Designing a minibinder for an AsnC family regulator

A phenylalanine projects from a beta sheet at this site, with hydrophobic and charged residues around it. The target is a probable transcriptional regulator of the AsnC family from the Terrabacteria group, possibly only one domain of it.

Target sequence: MITAFVLIRPRGNRVQALGEAIAELPQVAEVYSVTGPYDLVALVRLKDVEELDDVVTQGILSLEGVERTETLLAFRAYPRRLLDQGFALGQG

The binder is a mostly helical, 94-residue miniprotein with a short strand near its end.

Starting sequence: SEQERIEREVQRRVEAAARRFANGELSNAEFASAVIAVAYEEYSDPIQKAMLLVQMADLAEESGNRRLSRLFTQGKRQVFAEAGGGPLNIRDDQ

Computed backbone of the complex, before any changes:
Amino acid sequence: MITAFVLIRPRGNRVQALGEAIAELPQVAEVYSVTGPYDLVALVRLKDVEELDDVVTQGILSLEGVERTETLLAFRAYPRRLLDQGFALGQG
Amino acid sequence: SEQERIEREVQRRVEAAARRFANGELSNAEFASAVIAVAYEEYSDPIQKAMLLVQMADLAEESGNRRLSRLFTQGKRQVFAEAGGGPLNIRDDQ
């Protein structure tokens, strides 16, 4: 499972409607409003990186009122085994 | 580049905290606090802070450590709240 943030700049007064539509997309786990050059951030979860174009191009960019998007992928590898070990010690 | 240096430092500090956690030296709360501190100290961009915390919440969930996952999720939400928003609160009215 791959995690990405998609930053979305809506046109005009479309922020409400667009946020609701984005939240309904199956790959979108959460939508946040933020201040700055983008008004919306969608947290998306993907089976592989190739699904990102489907979500962004066919899902988000096809919606009414999207002016611009930017995608940030989470490529950091943190050692899950260390978290497993710490959890096990805390349980035992 | 500057961004590459920041990412290497974040990786190094998170791995160091994770090793202490794996050795039983940190509680869930202490480990979460250490990682959240890395996010705030190394990143100026709230999106980058939130990305780290989401990744850590996901890893904690995969490990079955729901308490730790909740701590990182709470941290992510705080980052977005400080950035002027939060969970979706878009309204249909003006």

Every structure and outcome here comes from computation, not from measured binding. Each trial mutates the incumbent, the best binder so far, and is compared with it. The starting design is the first incumbent.

1. Problem: What do Q55M in helix 3 and D92H in the tail do? Solution: Predicted binding is about unchanged, so the incumbent stays. Met55 still touches target Ala74, but loses glutamine's contact with target Tyr78 and its hydrogen bond to the Arg76 backbone, which therefore seems dispensable. Neither residue at position 92 has a steady partner.

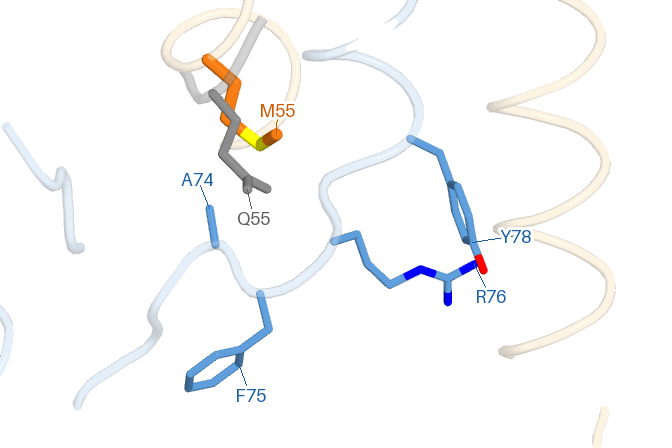
Q55M near target Ala74, Phe75, Arg76 and Tyr78, with the old side chain gray, the new one orange and target residues blue. In every panel, a dashed line is a polar contact in that particular model; the text goes by what most predictions agree on, which may be fewer bonds.

2. Problem: How do M56W and E62D, both in helix 3, fare? Solution: The predicted effect is neutral, and neither is kept. The larger Trp56 retains target Tyr78 and Leu83, adds a hydrogen bond to that tyrosine and reaches Phe87. The shorter Asp62 loses a backbone hydrogen bond to target Arg80, so gains and losses may cancel.

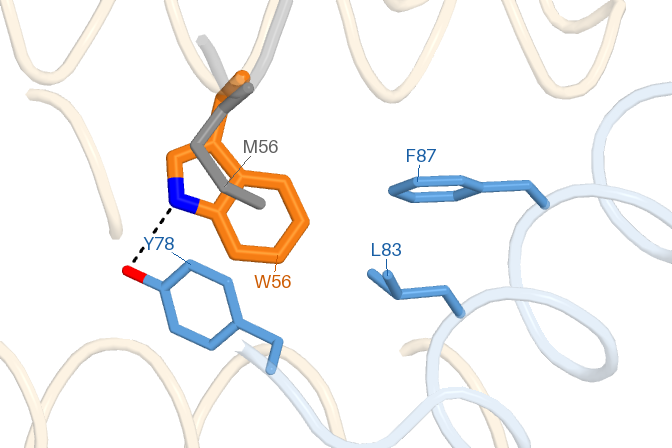
M56W with target Tyr78, Leu83 and Phe87.

3. Problem: What follows from A50E and L59V in helix 3? Solution: Predicted binding is greatly reduced, with no reliable placement of the binder, and the pair is dropped. In the incumbent, Ala50 rests against target Phe5, while Leu59 only grazes target Tyr78, Arg80 and Leu83. Pressing a charged glutamate against an aromatic ring is a plausible cause, though it is not isolated.

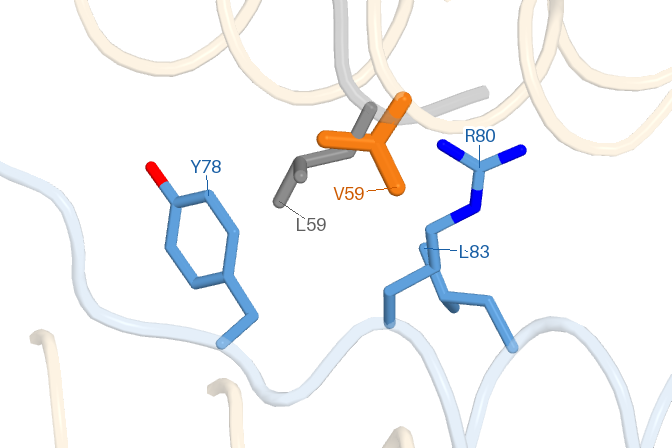
L59V with target Tyr78, Arg80 and Leu83.

4. Problem: What happens with G86Y and P87V in the binder's strand? Solution: Predicted binding stays about level, and the incumbent remains. Tyr86 preserves the backbone hydrogen bond with target Ser33, and Val87 replaces proline against target Tyr32. Strand pairing uses main-chain atoms, which may explain the tolerance.

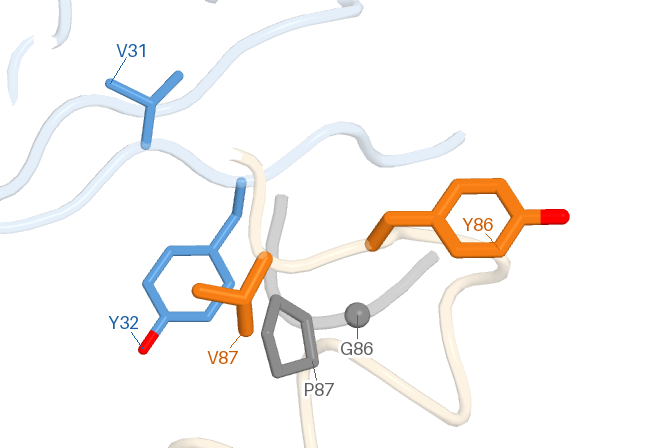
G86Y and P87V with target Val31 and Tyr32.

5. Problem: How do Q11M in helix 1 and F80G in helix 4 fare? Solution: The predicted effect is strongly negative, no dependable complex emerges, and both are discarded. The incumbent's Phe80 covers target Phe5, Tyr32, Val34 and Val41, and its Gln11 hydrogen-bonds to the backbone of target Ala77. Glycine probably leaves a cavity and loosens the helix, while methionine cannot supply that bond.

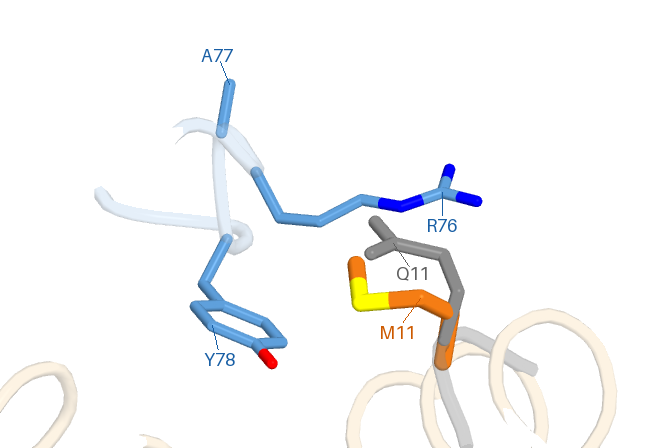
Q11M with target Arg76, Ala77 and Tyr78.

6. Problem: What do V14P in helix 1 and L88Y in the strand do? Solution: The variant is predicted to bind more weakly and is set aside. Tyr88 gains packing against target Gln16, Gly19, Val31, Ser33 and Leu40. However, the binder shifts, position 14 trades target Tyr78 for Leu82, and helix 1 loses links to target Arg76, Ala77 and Pro79. Proline may be distorting that helix.

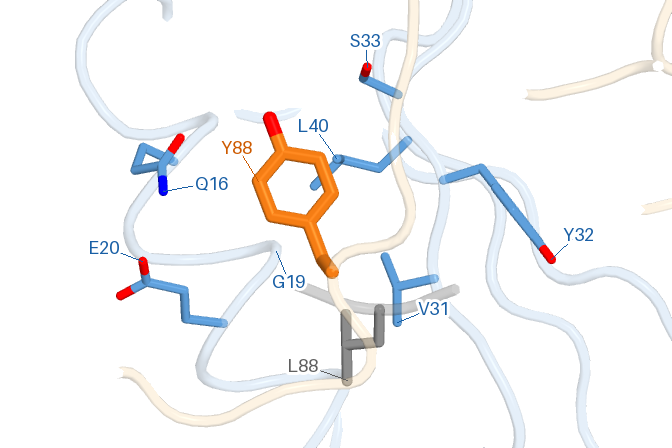
L88Y with target Gln16, Gly19, Val31, Ser33 and Leu40, the old binder laid onto the new pose.

7. Problem: What comes of M51R and D58V in helix 3? Solution: They are expected to hurt badly, leaving the binding mode uncertain, and are rejected. The incumbent's Met51 lies among target Ala4, Phe5, Leu72 and Ala74, a nonpolar setting ill suited to arginine. Valine cannot reproduce Asp58's hydrogen bond to target Thr3 or salt bridge with target Arg45. Either mutation could be responsible.

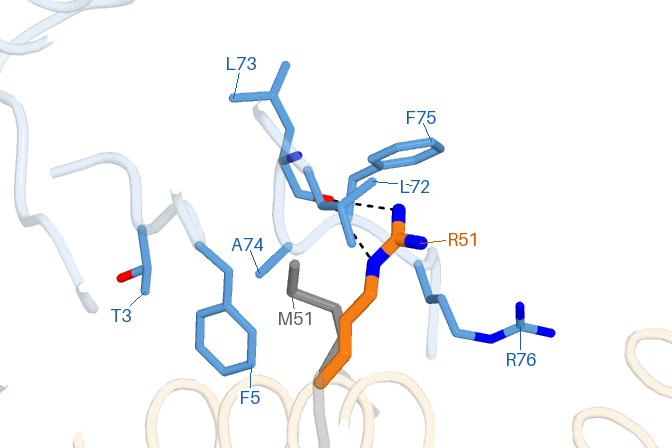
M51R with target Phe5, Leu72, Leu73 and Ala74.

8. Problem: How do L88I in the strand and R91K in the tail fare? Solution: Predicted binding is improved, making this the incumbent. Ile88, whose branched side chain suits strands, keeps the backbone pairing with target Val31 and nestles against target Gln16, Gly19, Val31 and Ser33. Whereas arginine has no steady partner, Lys91 hydrogen-bonds to the backbones of target Ala23, Leu25 and Val28, and pairs its main chain with Ala29. Both mutations may contribute.

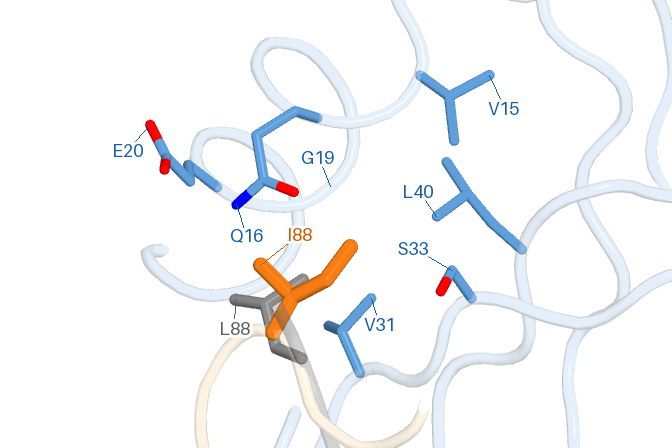
L88I with target Gln16, Gly19, Val31 and Ser33.

9. Problem: What happens with I47A and L59F in helix 3? Solution: The predicted effect is negative, so the incumbent stands. Ile47 fits against target Phe5, Leu7 and Val41, a patch that alanine hardly reaches. Position 59 moves from target Tyr78 and Arg80 to Leu83 and Phe87, and binder Asp58 loses its bond to target Thr3. Lost hydrophobic packing, a disruptive ring or both could explain this.

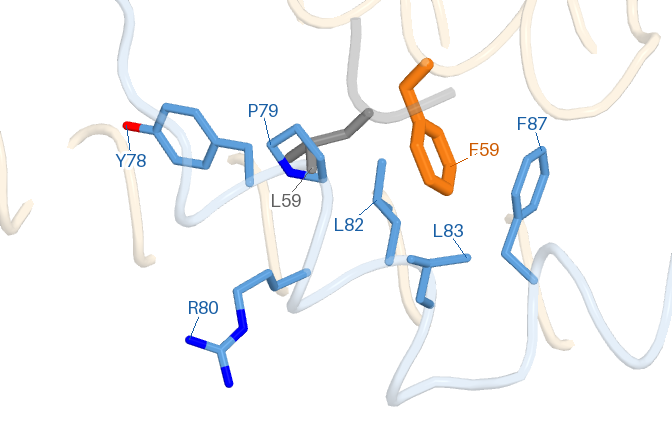
L59F with target Tyr78, Arg80, Leu83 and Phe87.

10. Problem: What do D58N in helix 3 and D92F in the tail do? Solution: Predicted binding is reduced, and neither is kept. Asn58 retains the hydrogen bond to target Thr3 but, being neutral, loses the salt bridge with target Arg45. Position 92 merely brushes target Ala29 before and after, so the missing charge at 58 is the likelier cause.

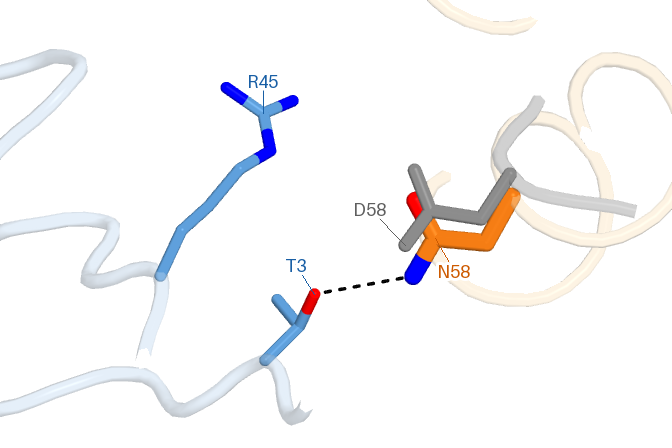
D58N with target Thr3 and Arg45.

11. Problem: What follows from I47V in helix 3 and R77Y in helix 4? Solution: Predicted binding is essentially unchanged, as is the incumbent. Val47 still meets target Phe5, Leu7 and Val41, suggesting that it has enough bulk where alanine does not. Position 77 only skims target Glu30 and Tyr32 with either side chain.

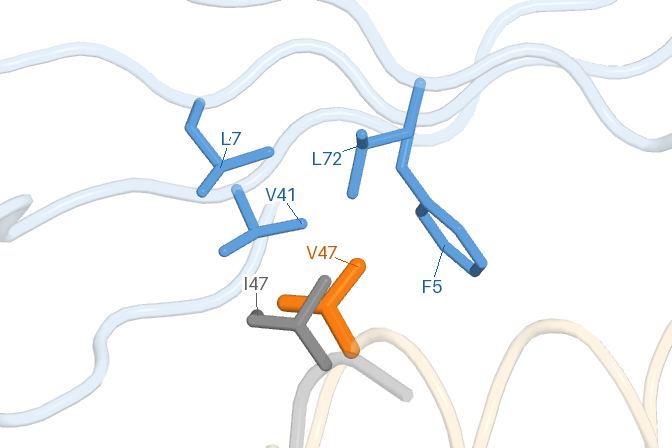
I47V with target Phe5, Leu7, Val41 and Leu72.

12. Problem: How do F31T in helix 2 and D58R in helix 3 fare? Solution: The pair is expected to hurt and is dropped. Arg58 hydrogen-bonds to target Thr3 and the Met1 backbone, but puts positive charge beside target Arg45, probably turning attraction into repulsion. Position 31 also exchanges target Leu83 for Phe87 as nearby packing rearranges, which may add to the cost.

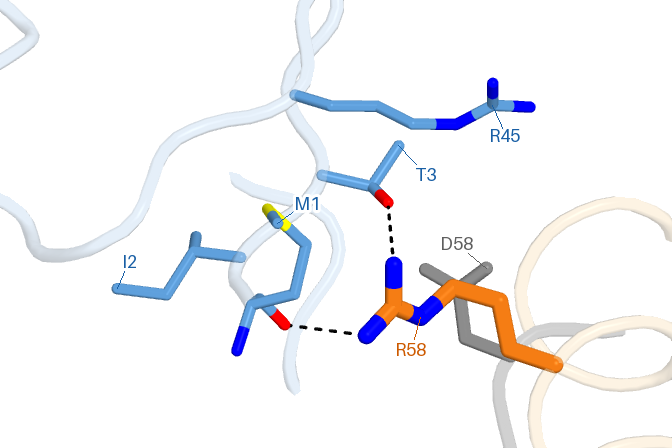
D58R with target Met1, Ile2, Thr3 and Arg45.

13. Problem: What comes of K76M and F80L in helix 4? Solution: The variant is predicted to bind more tightly and becomes the incumbent. Position 76 gives up a salt bridge with target Glu30 to lie against target Phe5 and Leu43. Leu80 keeps only target Tyr32 from phenylalanine's broader footprint. Methionine's nonpolar cover of the sheet may outweigh these losses, though the mutations are not separated.

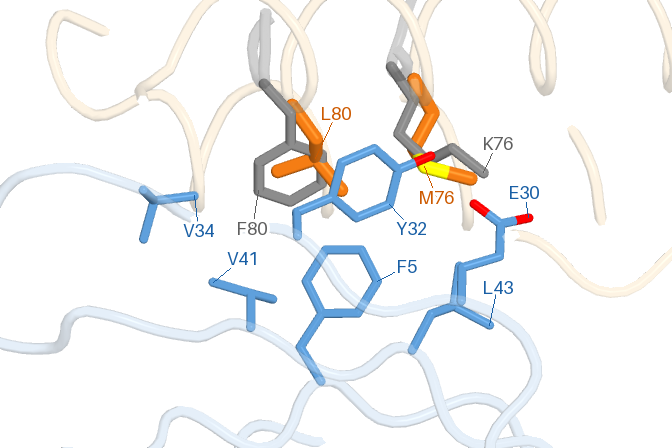
F80L and K76M with target Phe5, Glu30, Tyr32, Val34, Val41 and Leu43.

14. Problem: What do Q55E in helix 3 and I88K in the strand do? Solution: Predicted binding is sharply reduced, and both are discarded. Glu55 gains a salt bridge with target Arg76, but Lys88 loses isoleucine's packing and its backbone bond with target Val31. Binder Gly86 also lets go of target Ser33, suggesting that lysine unseats the strand.

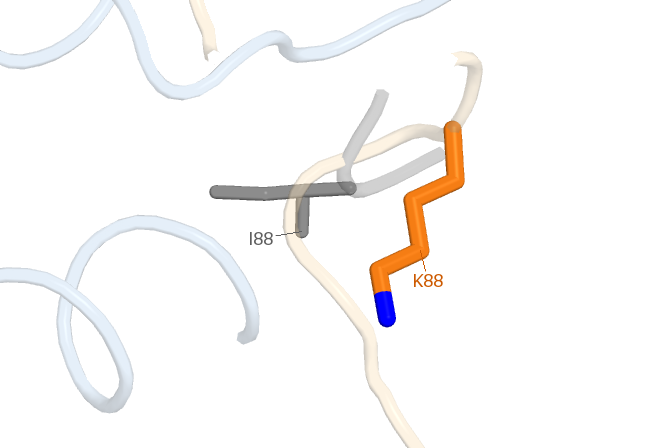
I88K, with the old binder laid onto the new pose and no target residue close enough to draw.

15. Problem: What happens with Q11R in helix 1 and M56L in helix 3? Solution: The predicted effect is positive, and both join the incumbent. Like glutamine, Arg11 bonds to the backbone of target Ala77 and leans on Tyr78. Leu56 keeps target Tyr78 but loses Leu83. These direct contacts do not explain the gain. It may arise nearby, where binder Leu59 reaches target Leu82 and binder Glu62 forms a salt bridge with target Arg76.

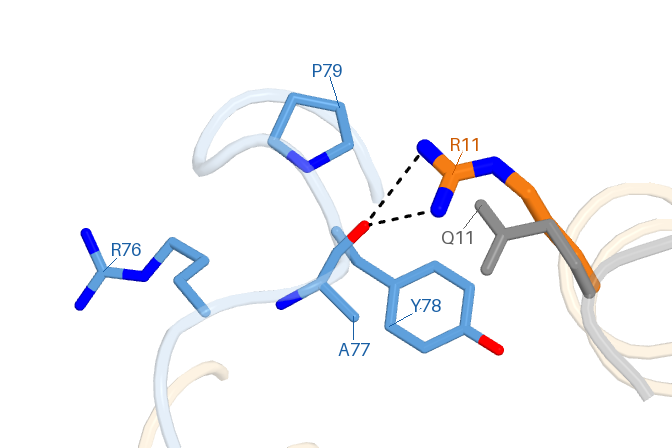
Q11R with target Arg76, Ala77, Tyr78 and Pro79.

16. Problem: How do L80F in helix 4 and I90P in the strand fare? Solution: No clear change in binding is predicted, so the incumbent stays. Leu80 by now touches target Phe5 and Tyr32, and phenylalanine adds Val41. Position 90 swaps target Glu30 and Tyr32 for Ala23 and Glu24. Either large hydrophobic residue seems acceptable at 80, unless opposing effects cancel.

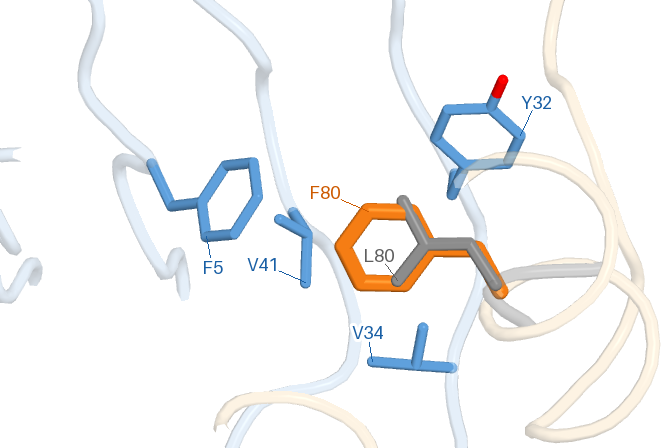
L80F with target Phe5, Tyr32, Val34 and Val41.

17. Problem: What follows from M76D and R77Y in helix 4? Solution: They are expected to hurt severely, the binder cannot be placed reliably, and neither is kept. Aspartate would put charge where Met76 covers target Phe5 and Leu43, and tyrosine removes the salt bridge that Arg77 now makes with target Glu30. Tolerance of R77Y in trial 11 points toward M76D, although that earlier incumbent lacks the bridge.

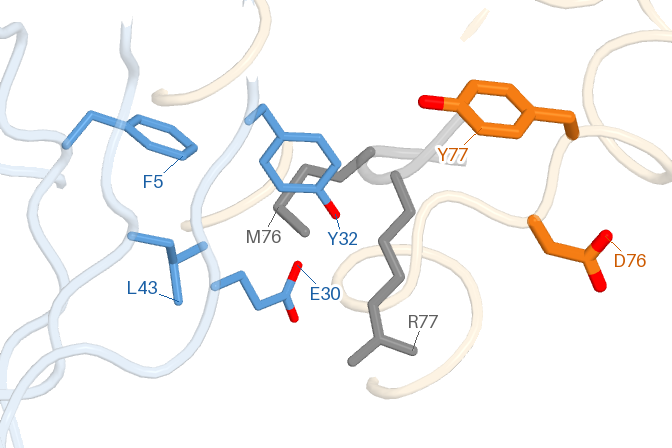
R77Y and M76D with target Phe5, Glu30, Tyr32 and Leu43, the variant laid onto the earlier design's pose.

The best design comes from trial 15 and carries Q11R, M56L, K76M, F80L, L88I and R91K. Its predicted binding is greatly improved over the start, and its interface is modelled with confidence.

Final sequence: SEQERIEREVRRRVEAAARRFANGELSNAEFASAVIAVAYEEYSDPIQKAMLLVQLADLAEESGNRRLSRLFTQGMRQVLAEAGGGPINIKDDQ

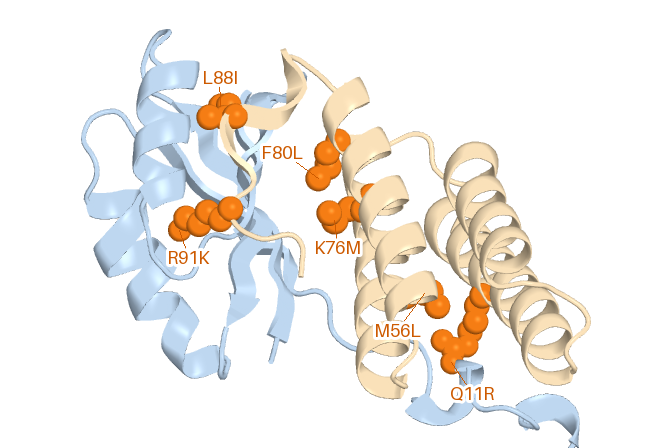
The final complex, with the target pale blue, the binder pale orange and side chains that differ from the start as orange spheres.

The predictions favor a binder that covers target Phe5 and its sheet neighbors with nonpolar side chains: isoleucine or valine at binder position 47, alanine at 50, methionine at 51 and 76, and leucine or phenylalanine at 80. Beside this patch they favor aspartate at 58, which suits both target Thr3 and Arg45. Around target Tyr78, the favored design places Arg11, Val14 and Leu56, while its Leu59 meets the adjoining target helix and its Glu62 pairs with target Arg76 and Arg80.

They also favor a binder strand paired with the backbones of target Val31 and Ser33, with isoleucine at 88 for packing and lysine at 91 to reach backbone carbonyls. Binder positions 86 and 87 appear more permissive.

Because mutations come in pairs, these individual preferences remain inferences. With that caution, the predictions argue against charge at binder positions 50, 51 or 88, aspartate at 76, loss of the negative charge at 58, very small residues at 47 or 80, and proline within helix 1.